# Reading substitutions in a minibinder against a putative redox protein

The binder covers a mostly helical surface of a putative redox protein from Bacteroidota, where charged side chains surround a few hydrophobic ones.

Target sequence (possibly one domain of the protein): MPIMQVTRTEGDYGFTATDANNHSLRMDIPVDKGGLGNGFRPMQVLLAGLGGCSAVDVVSILKKQRQDLQDISISVDGEREPGKEPSLWQNASLVFELKGNIDEVKAYRAVELSIDKYCSVAETLRQAGAKLEWKVVVNGKTVTV

Starting minibinder, 80 residues: GRYRPFTEEELARLRRIVQDPVFRRIAREAAAAGRGPEDQALSILYTMATRHDDDIDEDEFKARVRENPEVLARVLAALQ

In silico complex, binder last:
């Protein structure tokens, strides 16, 4: 079985991606584009990967630094290249919302190290030309260093 | 010194990390901000050098670097 199988499962453009371990991800396109809107747009999945990949790094780094990270939530947005086909992500922005007993400088540096060094999705998008921005919010406070 | 010396493999890794463009940029940012720049640089070095080893304590690692004149000098140079 391949690492991923992508099969049409609903309507003209509804696709399900599966793997050998029964994980699944639904993709579709918006109703105003002829789809059913019952899944992530394919380009949106790249942004989900960016959030997930960087989140794993941040959790791992803060755990090693013995920070008490209780909750993490990441908002990821982006803009496509205007007027191009194919249209790549021109930029993406992430807001890392962390809760817990966490040193603010350590939180900031964990995100910075993830996005700039370790996150493979971030590096993939950056090599494709995307500009990546981020900010860190700890317990409701935007962190600057 | 008080702590076991770094092995040659560990030293080679530390040398690579202190030359890493991301490490050097973060060190310069810490120096410009003036908020404990040496400690920040040592924390990043710890994170990068022990990324795959959950058993190494951060304070112990920093102490081992401070006992090693070569590695410490390279870290301090990155703050300039």
């Amino acid at each position: 079985m391949p690492i991923m199988q992508v099969t049409r499962t609903e309507g003209d453009y509804g696709f399900t991606a599966t793997d050998a371990n029964n994980h699944s991800l639904r993709m579709d396109i918006p109703v105003d584009k002829g789809g059913l809107g019952n899944g992530f747009r394919p380009m949106q999945v790249l942004l989900a990967g960016l959030g997930g990949c960087s989140a794993v790094d941040v959790v791992s780094i803060l755990k090693k630094q013995r920070q008490d990270l209780q909750d993490i939530s990441i908002s990821v947005d982006g803009e496509r290249e205007p007027g191009k086909e194919p249209s790549l992500w021109q930029n993406a922005s992430l807001v890392f919302e962390l809760k817990g007993n966490i040193d603010e400088v350590k939180a900031y540096r964990a995100v910075e190290l993830s996005i700039d060094k370790y996150c493979s999705v971030a590096e993939t998008l950056r090599q494709a030309g995307a500009k990546l921005e981020w900010k860190v919010v700890v317990n409701g406070k935007t962190v600057t260093v | 010194g008080r702590y076991r010396p770094f092995t040659e493999e560990e030293l080679a890794r530390l040398r690579r990390i202190v030359q890493d463009p991301v490490f050097r940029r973060i060190a310069r940012e810490a120096a410009a901000a003036g908020r404990g720049p040496e400690d920040q640089a040592l924390s990043i070095l710890y994170t990068m050098a022990t990324r795959h080893d959950d058993d190494i304590d951060e304070d112990e690692f920093k102490a081992r670097v401070r006992e090693n004149p070569e590695v410490l000098a390279r870290v301090l140079a990155a703050l300039q």

Nothing here is measured in a lab: all structures and outcomes are computed. Each mutant is made from, and compared with, the best design so far, called the incumbent. Substitutions are always in the binder.

## 1. R25Y, E29L, D53F and D54E

Binder R25 forms salt bridges with target E112 and D116, and binder E29 pairs with target R109 while sitting near target E112. The binder's D53 backbone hydrogen-bonds to target K64, which its D54 only grazes. Is this mutant a stronger or weaker candidate?

Prediction: Much weaker, it seems. It cannot be placed reliably on the target. Removing the salt-bridging side chains is a plausible cause, but no single substitution can be blamed.

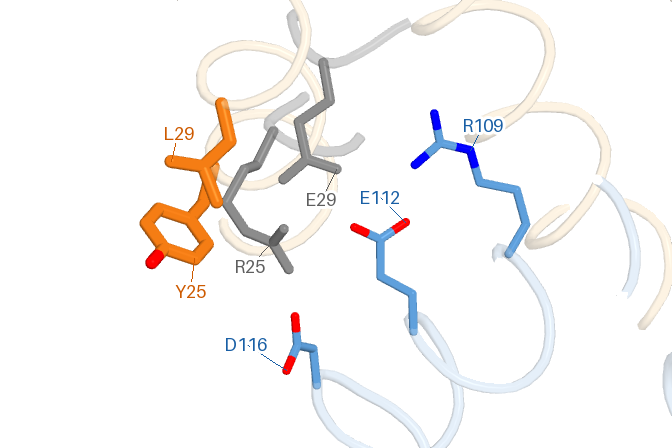
R25Y and E29L near target R109, E112 and D116, with old side chains gray, new ones orange and target residues blue. Each close-up shows one of several predicted models, with close polar atoms joined by dashes; the discussion ignores those that don't recur across predictions.

## 2. D20E

Binder D20, in a loop, forms a salt bridge with target K117. Does glutamate bind better?

Prediction: No, worse. The bridge persists, but binder R51 loses target D57 and Y118, and binder M48 also leaves Y118. The longer side chain may shift how the binder sits.

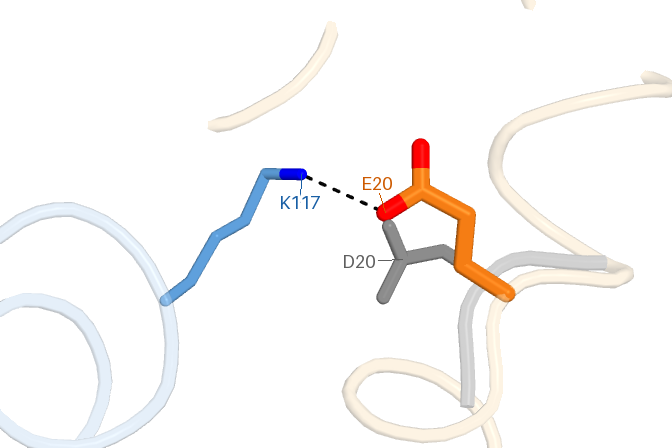
D20E beside target K117.

## 3. R35I

Binder loop residue R35 hydrogen-bonds to the backbone of target T144. Does isoleucine strengthen or weaken the complex?

Prediction: Neither. I35 makes no lasting target contact, suggesting that the hydrogen bond contributes little. The starting design remains the incumbent.

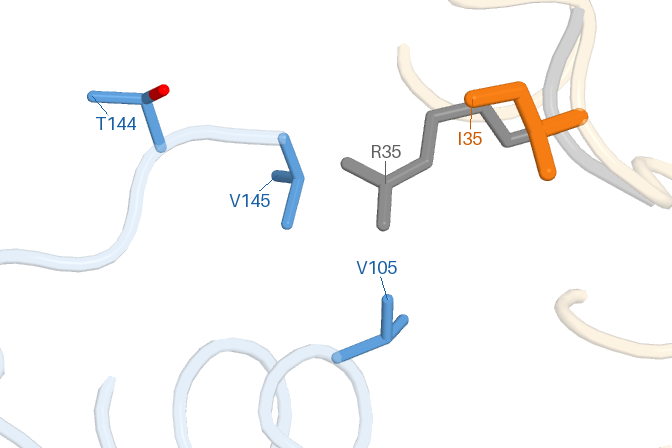
R35I near target V105, T144 and V145.

## 4. Q40D

Binder Q40, in helix 3, rests against target V105 and hydrogen-bonds to target R109. Does binding survive Q40D intact?

Prediction: Yes, and it improves. D40 forms a salt bridge with R109, and binder A33 gains contact with target V145. A negative charge probably suits the arginine better than a neutral amide does. This mutant becomes the incumbent.

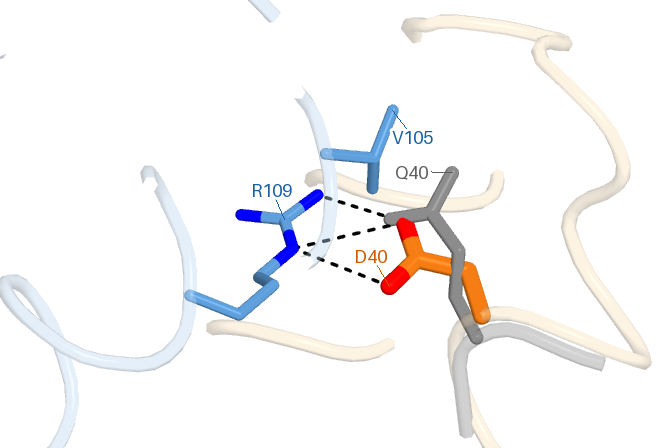
Q40D beside target V105 and R109.

## 5. D20N

Binder D20 pairs with target K117. With asparagine, is binding increased, decreased or unchanged?

Prediction: Greatly decreased. N20 only brushes K117. Asparagine is nearly the size of aspartate but neutral, so the lost charge is the likely cause.

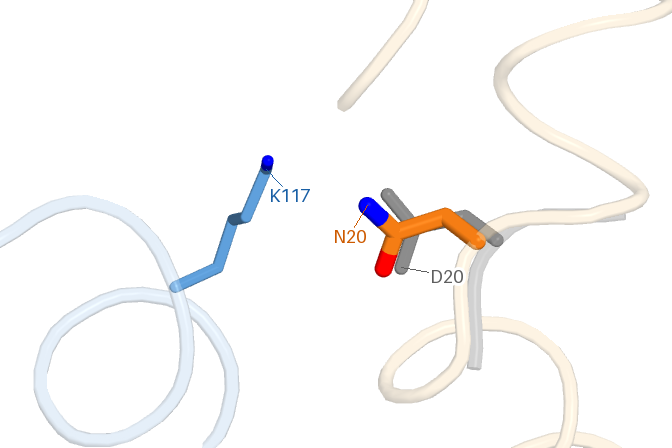
D20N beside target K117.

## 6. D57E

The binder's own D57, in a loop, forms a salt bridge with target R66. Does glutamate help the binder stick?

Prediction: No, it makes binding worse. The bridge remains, but hydrogen bonds to target K64 rearrange: binder T50's side chain and D53's backbone let go, while D54's backbone engages. The extra length may displace this loop.

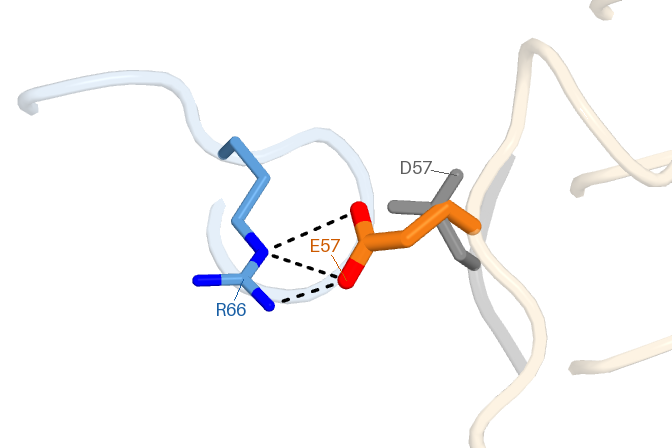
Binder D57E beside target R66.

## 7. V22E, I26V, I44M and Y46S

In helix 2, binder V22 touches target K117, and binder I26 touches target R109, E112 and L113. In helix 3, binder I44 meets target R109 and L113, while binder Y46 lies against target K64 and Q65 and hydrogen-bonds to the K64 backbone. Is this candidate stronger or weaker?

Prediction: Far weaker, with no dependable bound arrangement. Reshaping so much packing may spoil the fit, though the individual effects cannot be separated.

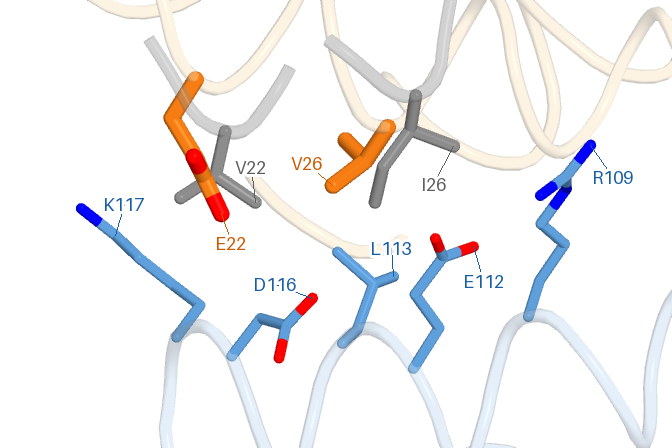
V22E and I26V laid onto the incumbent's pose, with target R109, E112, L113, D116 and K117.

## 8. D57S

Binder D57 pairs with target R66. Does serine bind better?

Prediction: No, much worse. S57 has no persistent target contact. Short and uncharged, it probably cannot hold R66, a costlier change than lengthening the acid.

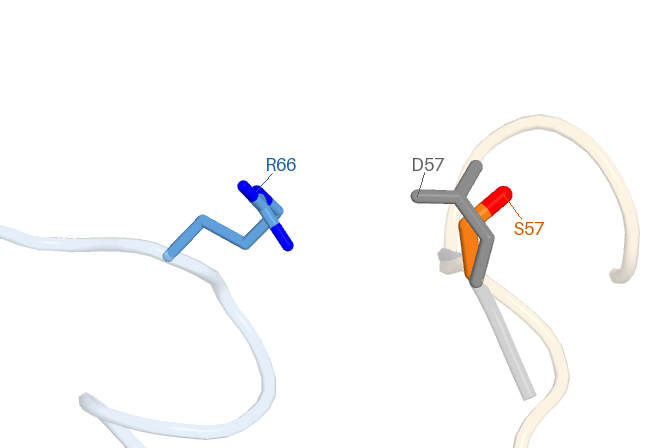
Binder D57S near target R66.

## 9. D20W

Binder D20 offers a negative charge to target K117. Does tryptophan strengthen or weaken the complex?

Prediction: It weakens it greatly, leaving the binder's placement uncertain. The bulky ring cannot form a salt bridge and may also crowd the site.

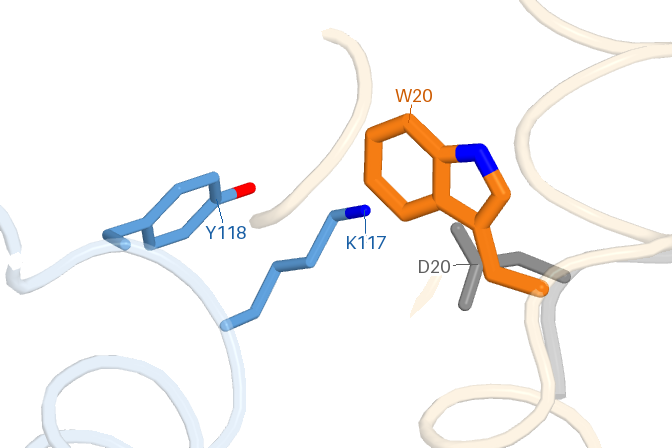
D20W near target K117 and Y118.

## 10. D20K

The incumbent still pairs its D20 with target K117. Does binding survive lysine intact?

Prediction: No, it weakens sharply, and no reliable complex emerges. The two lysines would be expected to repel. Together, the substitutions here suggest that both negative charge and short length matter.

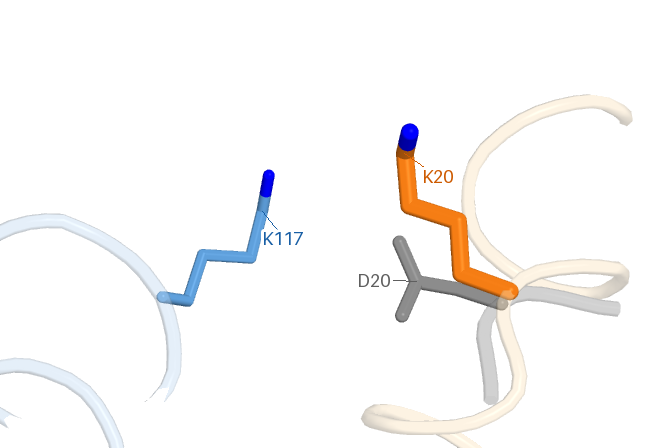
D20K near target K117.

## 11. D40L

Binder D40 forms a salt bridge with target R109. With leucine, is binding increased, decreased or unchanged?

Prediction: Greatly decreased. L40 lies against target V105 and R109, but this packing apparently cannot replace a polar partner for the arginine. Aspartate's charge pair seems best, with glutamine's hydrogen bond next.

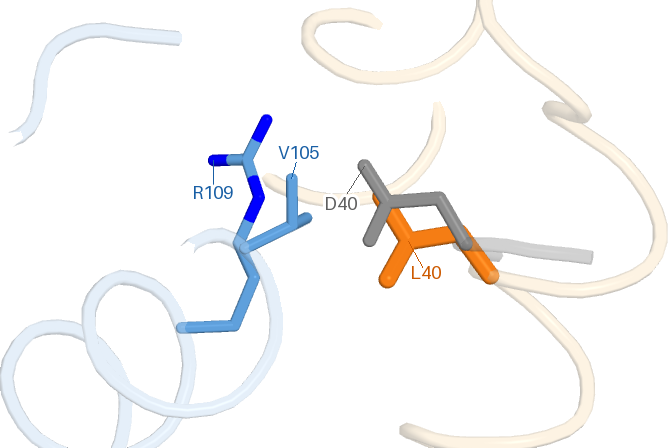
D40L beside target V105 and R109.

## 12. T47V

Binder T47, in helix 3, touches target I61 and L113 and hydrogen-bonds to target Q65. Does valine help the binder stick?

Prediction: Yes, it improves binding. V47 nestles against all these residues without the hydrogen bond. Swapping a hydroxyl for a methyl preserves shape and probably suits the hydrophobic I61 and L113 better. This mutant becomes the incumbent.

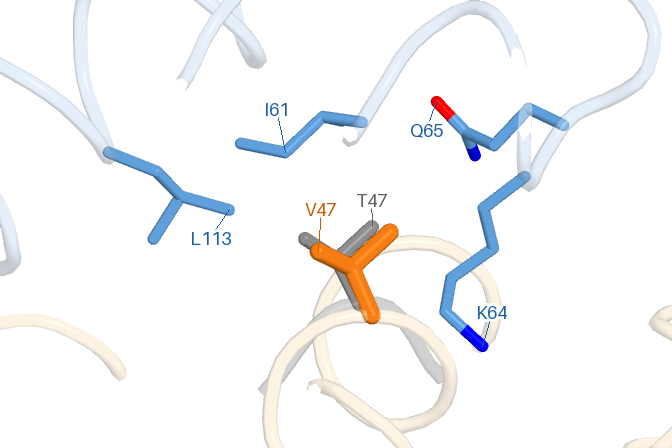
T47V among target I61, K64, Q65 and L113.

## 13. E9D, L14I, I44T and Y46F

Binder E9 and L14, in helix 1, make no lasting target contact. Binder I44 touches target R109 and L113, and binder Y46 touches target K64. Is this candidate stronger or weaker?

Prediction: Stronger, it seems, and it becomes the incumbent. D9 and I14 stay off the interface, T44 keeps only L113, and F46 lies against K64 and Q65. Binder D40 now also nestles against target V105 and R109, and binder R35 pairs with target E104. The helix 3 changes may improve the fit, but no substitution can be credited alone.

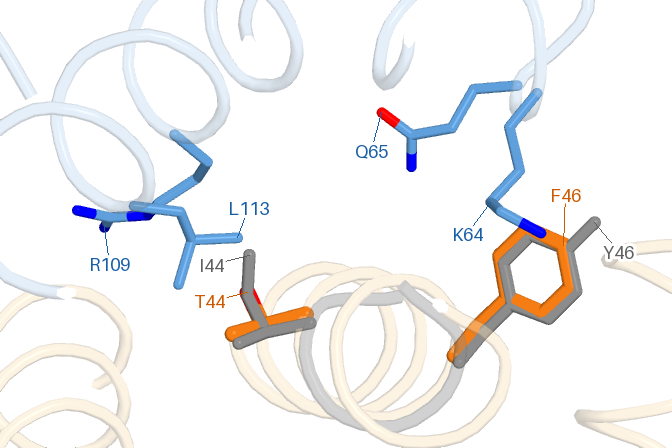
Y46F and I44T with target K64, Q65, R109 and L113.

## 14. D57Q

Binder D57 still pairs with target R66. Does glutamine bind better?

Prediction: No, worse. Q57 touches and hydrogen-bonds to R66, while binder D53 loses its backbone bond to target K64. Like glutamate, glutamine keeps hold of R66, which may be why both cost less than serine. Neither matches the short acid.

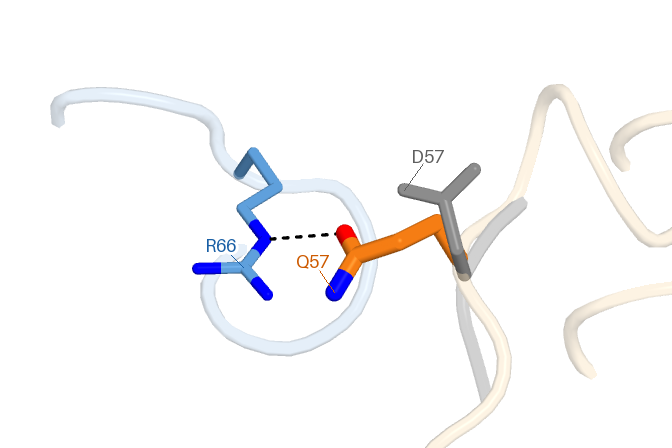
Binder D57Q beside target R66.

## 15. S43G

Binder S43, in helix 3, only skims target Q65 and K106. Does glycine strengthen or weaken the complex?

Prediction: Neither. G43 still skims Q65, and the serine side chain probably adds little. The incumbent keeps S43.

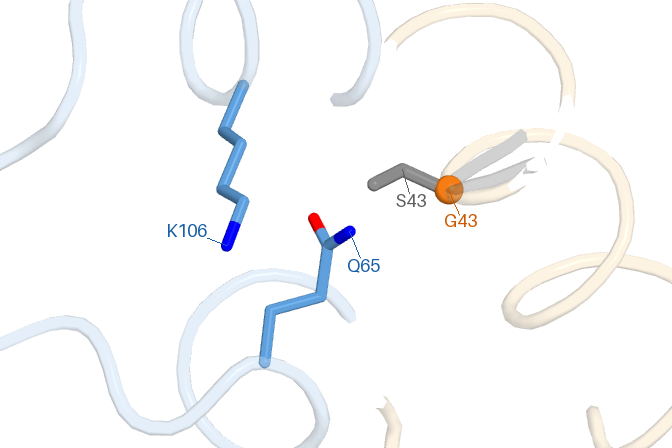
S43G near target Q65 and K106.

## 16. R51F

Binder loop residue R51 forms a salt bridge with target D57 and leans on target Y118. Does binding survive phenylalanine intact?

Prediction: Yes, about intact. F51 rests against target I61 and Y118, so hydrophobic packing may offset the lost bridge. The incumbent keeps R51.

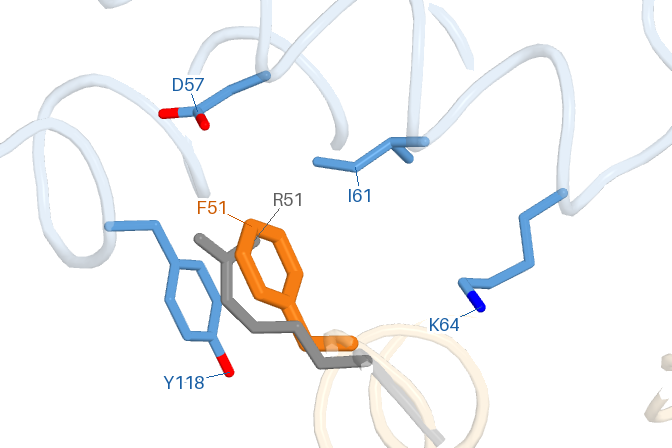
R51F among target D57, I61, K64 and Y118.

## 17. R35T

Binder R35 now pairs with target E104, touches target V105 and hydrogen-bonds to the target's T144 backbone. With threonine, is binding increased, decreased or unchanged?

Prediction: Essentially unchanged, so R35 stays. T35 makes no lasting target contact. As with isoleucine, the arginine's contacts appear dispensable.

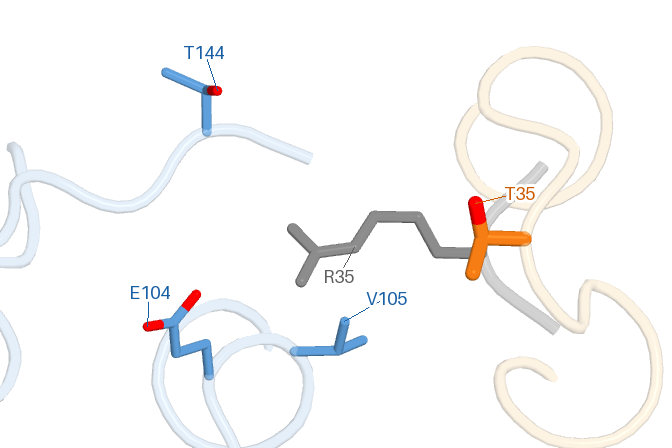
R35T near target E104, V105 and T144.

## What this target wants from a binder

The best design is mutant 13, carrying E9D, L14I, Q40D, I44T, Y46F and T47V. It is predicted to bind far better than the start, with a confidently modelled interface.

Final sequence: GRYRPFTEDELARIRRIVQDPVFRRIAREAAAAGRGPEDDALSTLFVMATRHDDDIDEDEFKARVRENPEVLARVLAALQ

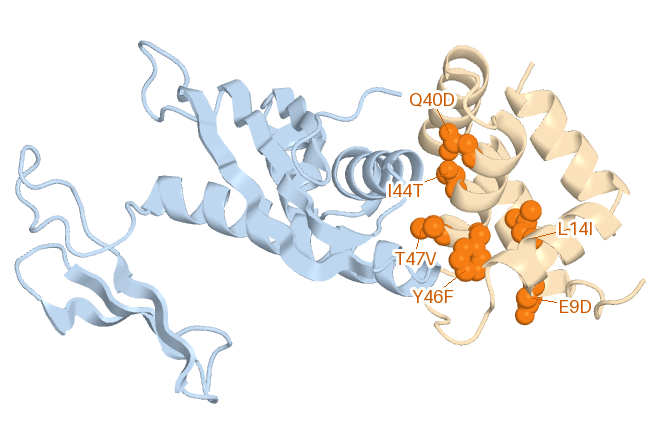
The final complex, with the target pale blue, the binder pale orange and side chains that differ from the start as orange spheres.

The predictions favor aspartate at binder positions 20, 40 and 57, facing target K117, R109 and R66. They disfavor every neutral replacement tried there, a positive charge at 20, and even the longer glutamate at 20 and 57.

At binder position 47, they favor valine over threonine against target I61 and L113. Nearby, binder T44 touches target L113, and binder F46 covers target K64 and Q65, though both are tested only within a group. Binder V22, R25, I26 and E29 supply packing and salt bridges along the target's R109 to K117 stretch. Both mutants that alter them fare far worse, so keeping them is the cautious choice, although their individual roles remain unresolved.

Binder positions 35 and 43 tolerate the substitutions tried, and 51 accepts arginine or phenylalanine against target Y118. Overall, the predictions favor short acids aimed at the target's basic side chains, around a close hydrophobic fit.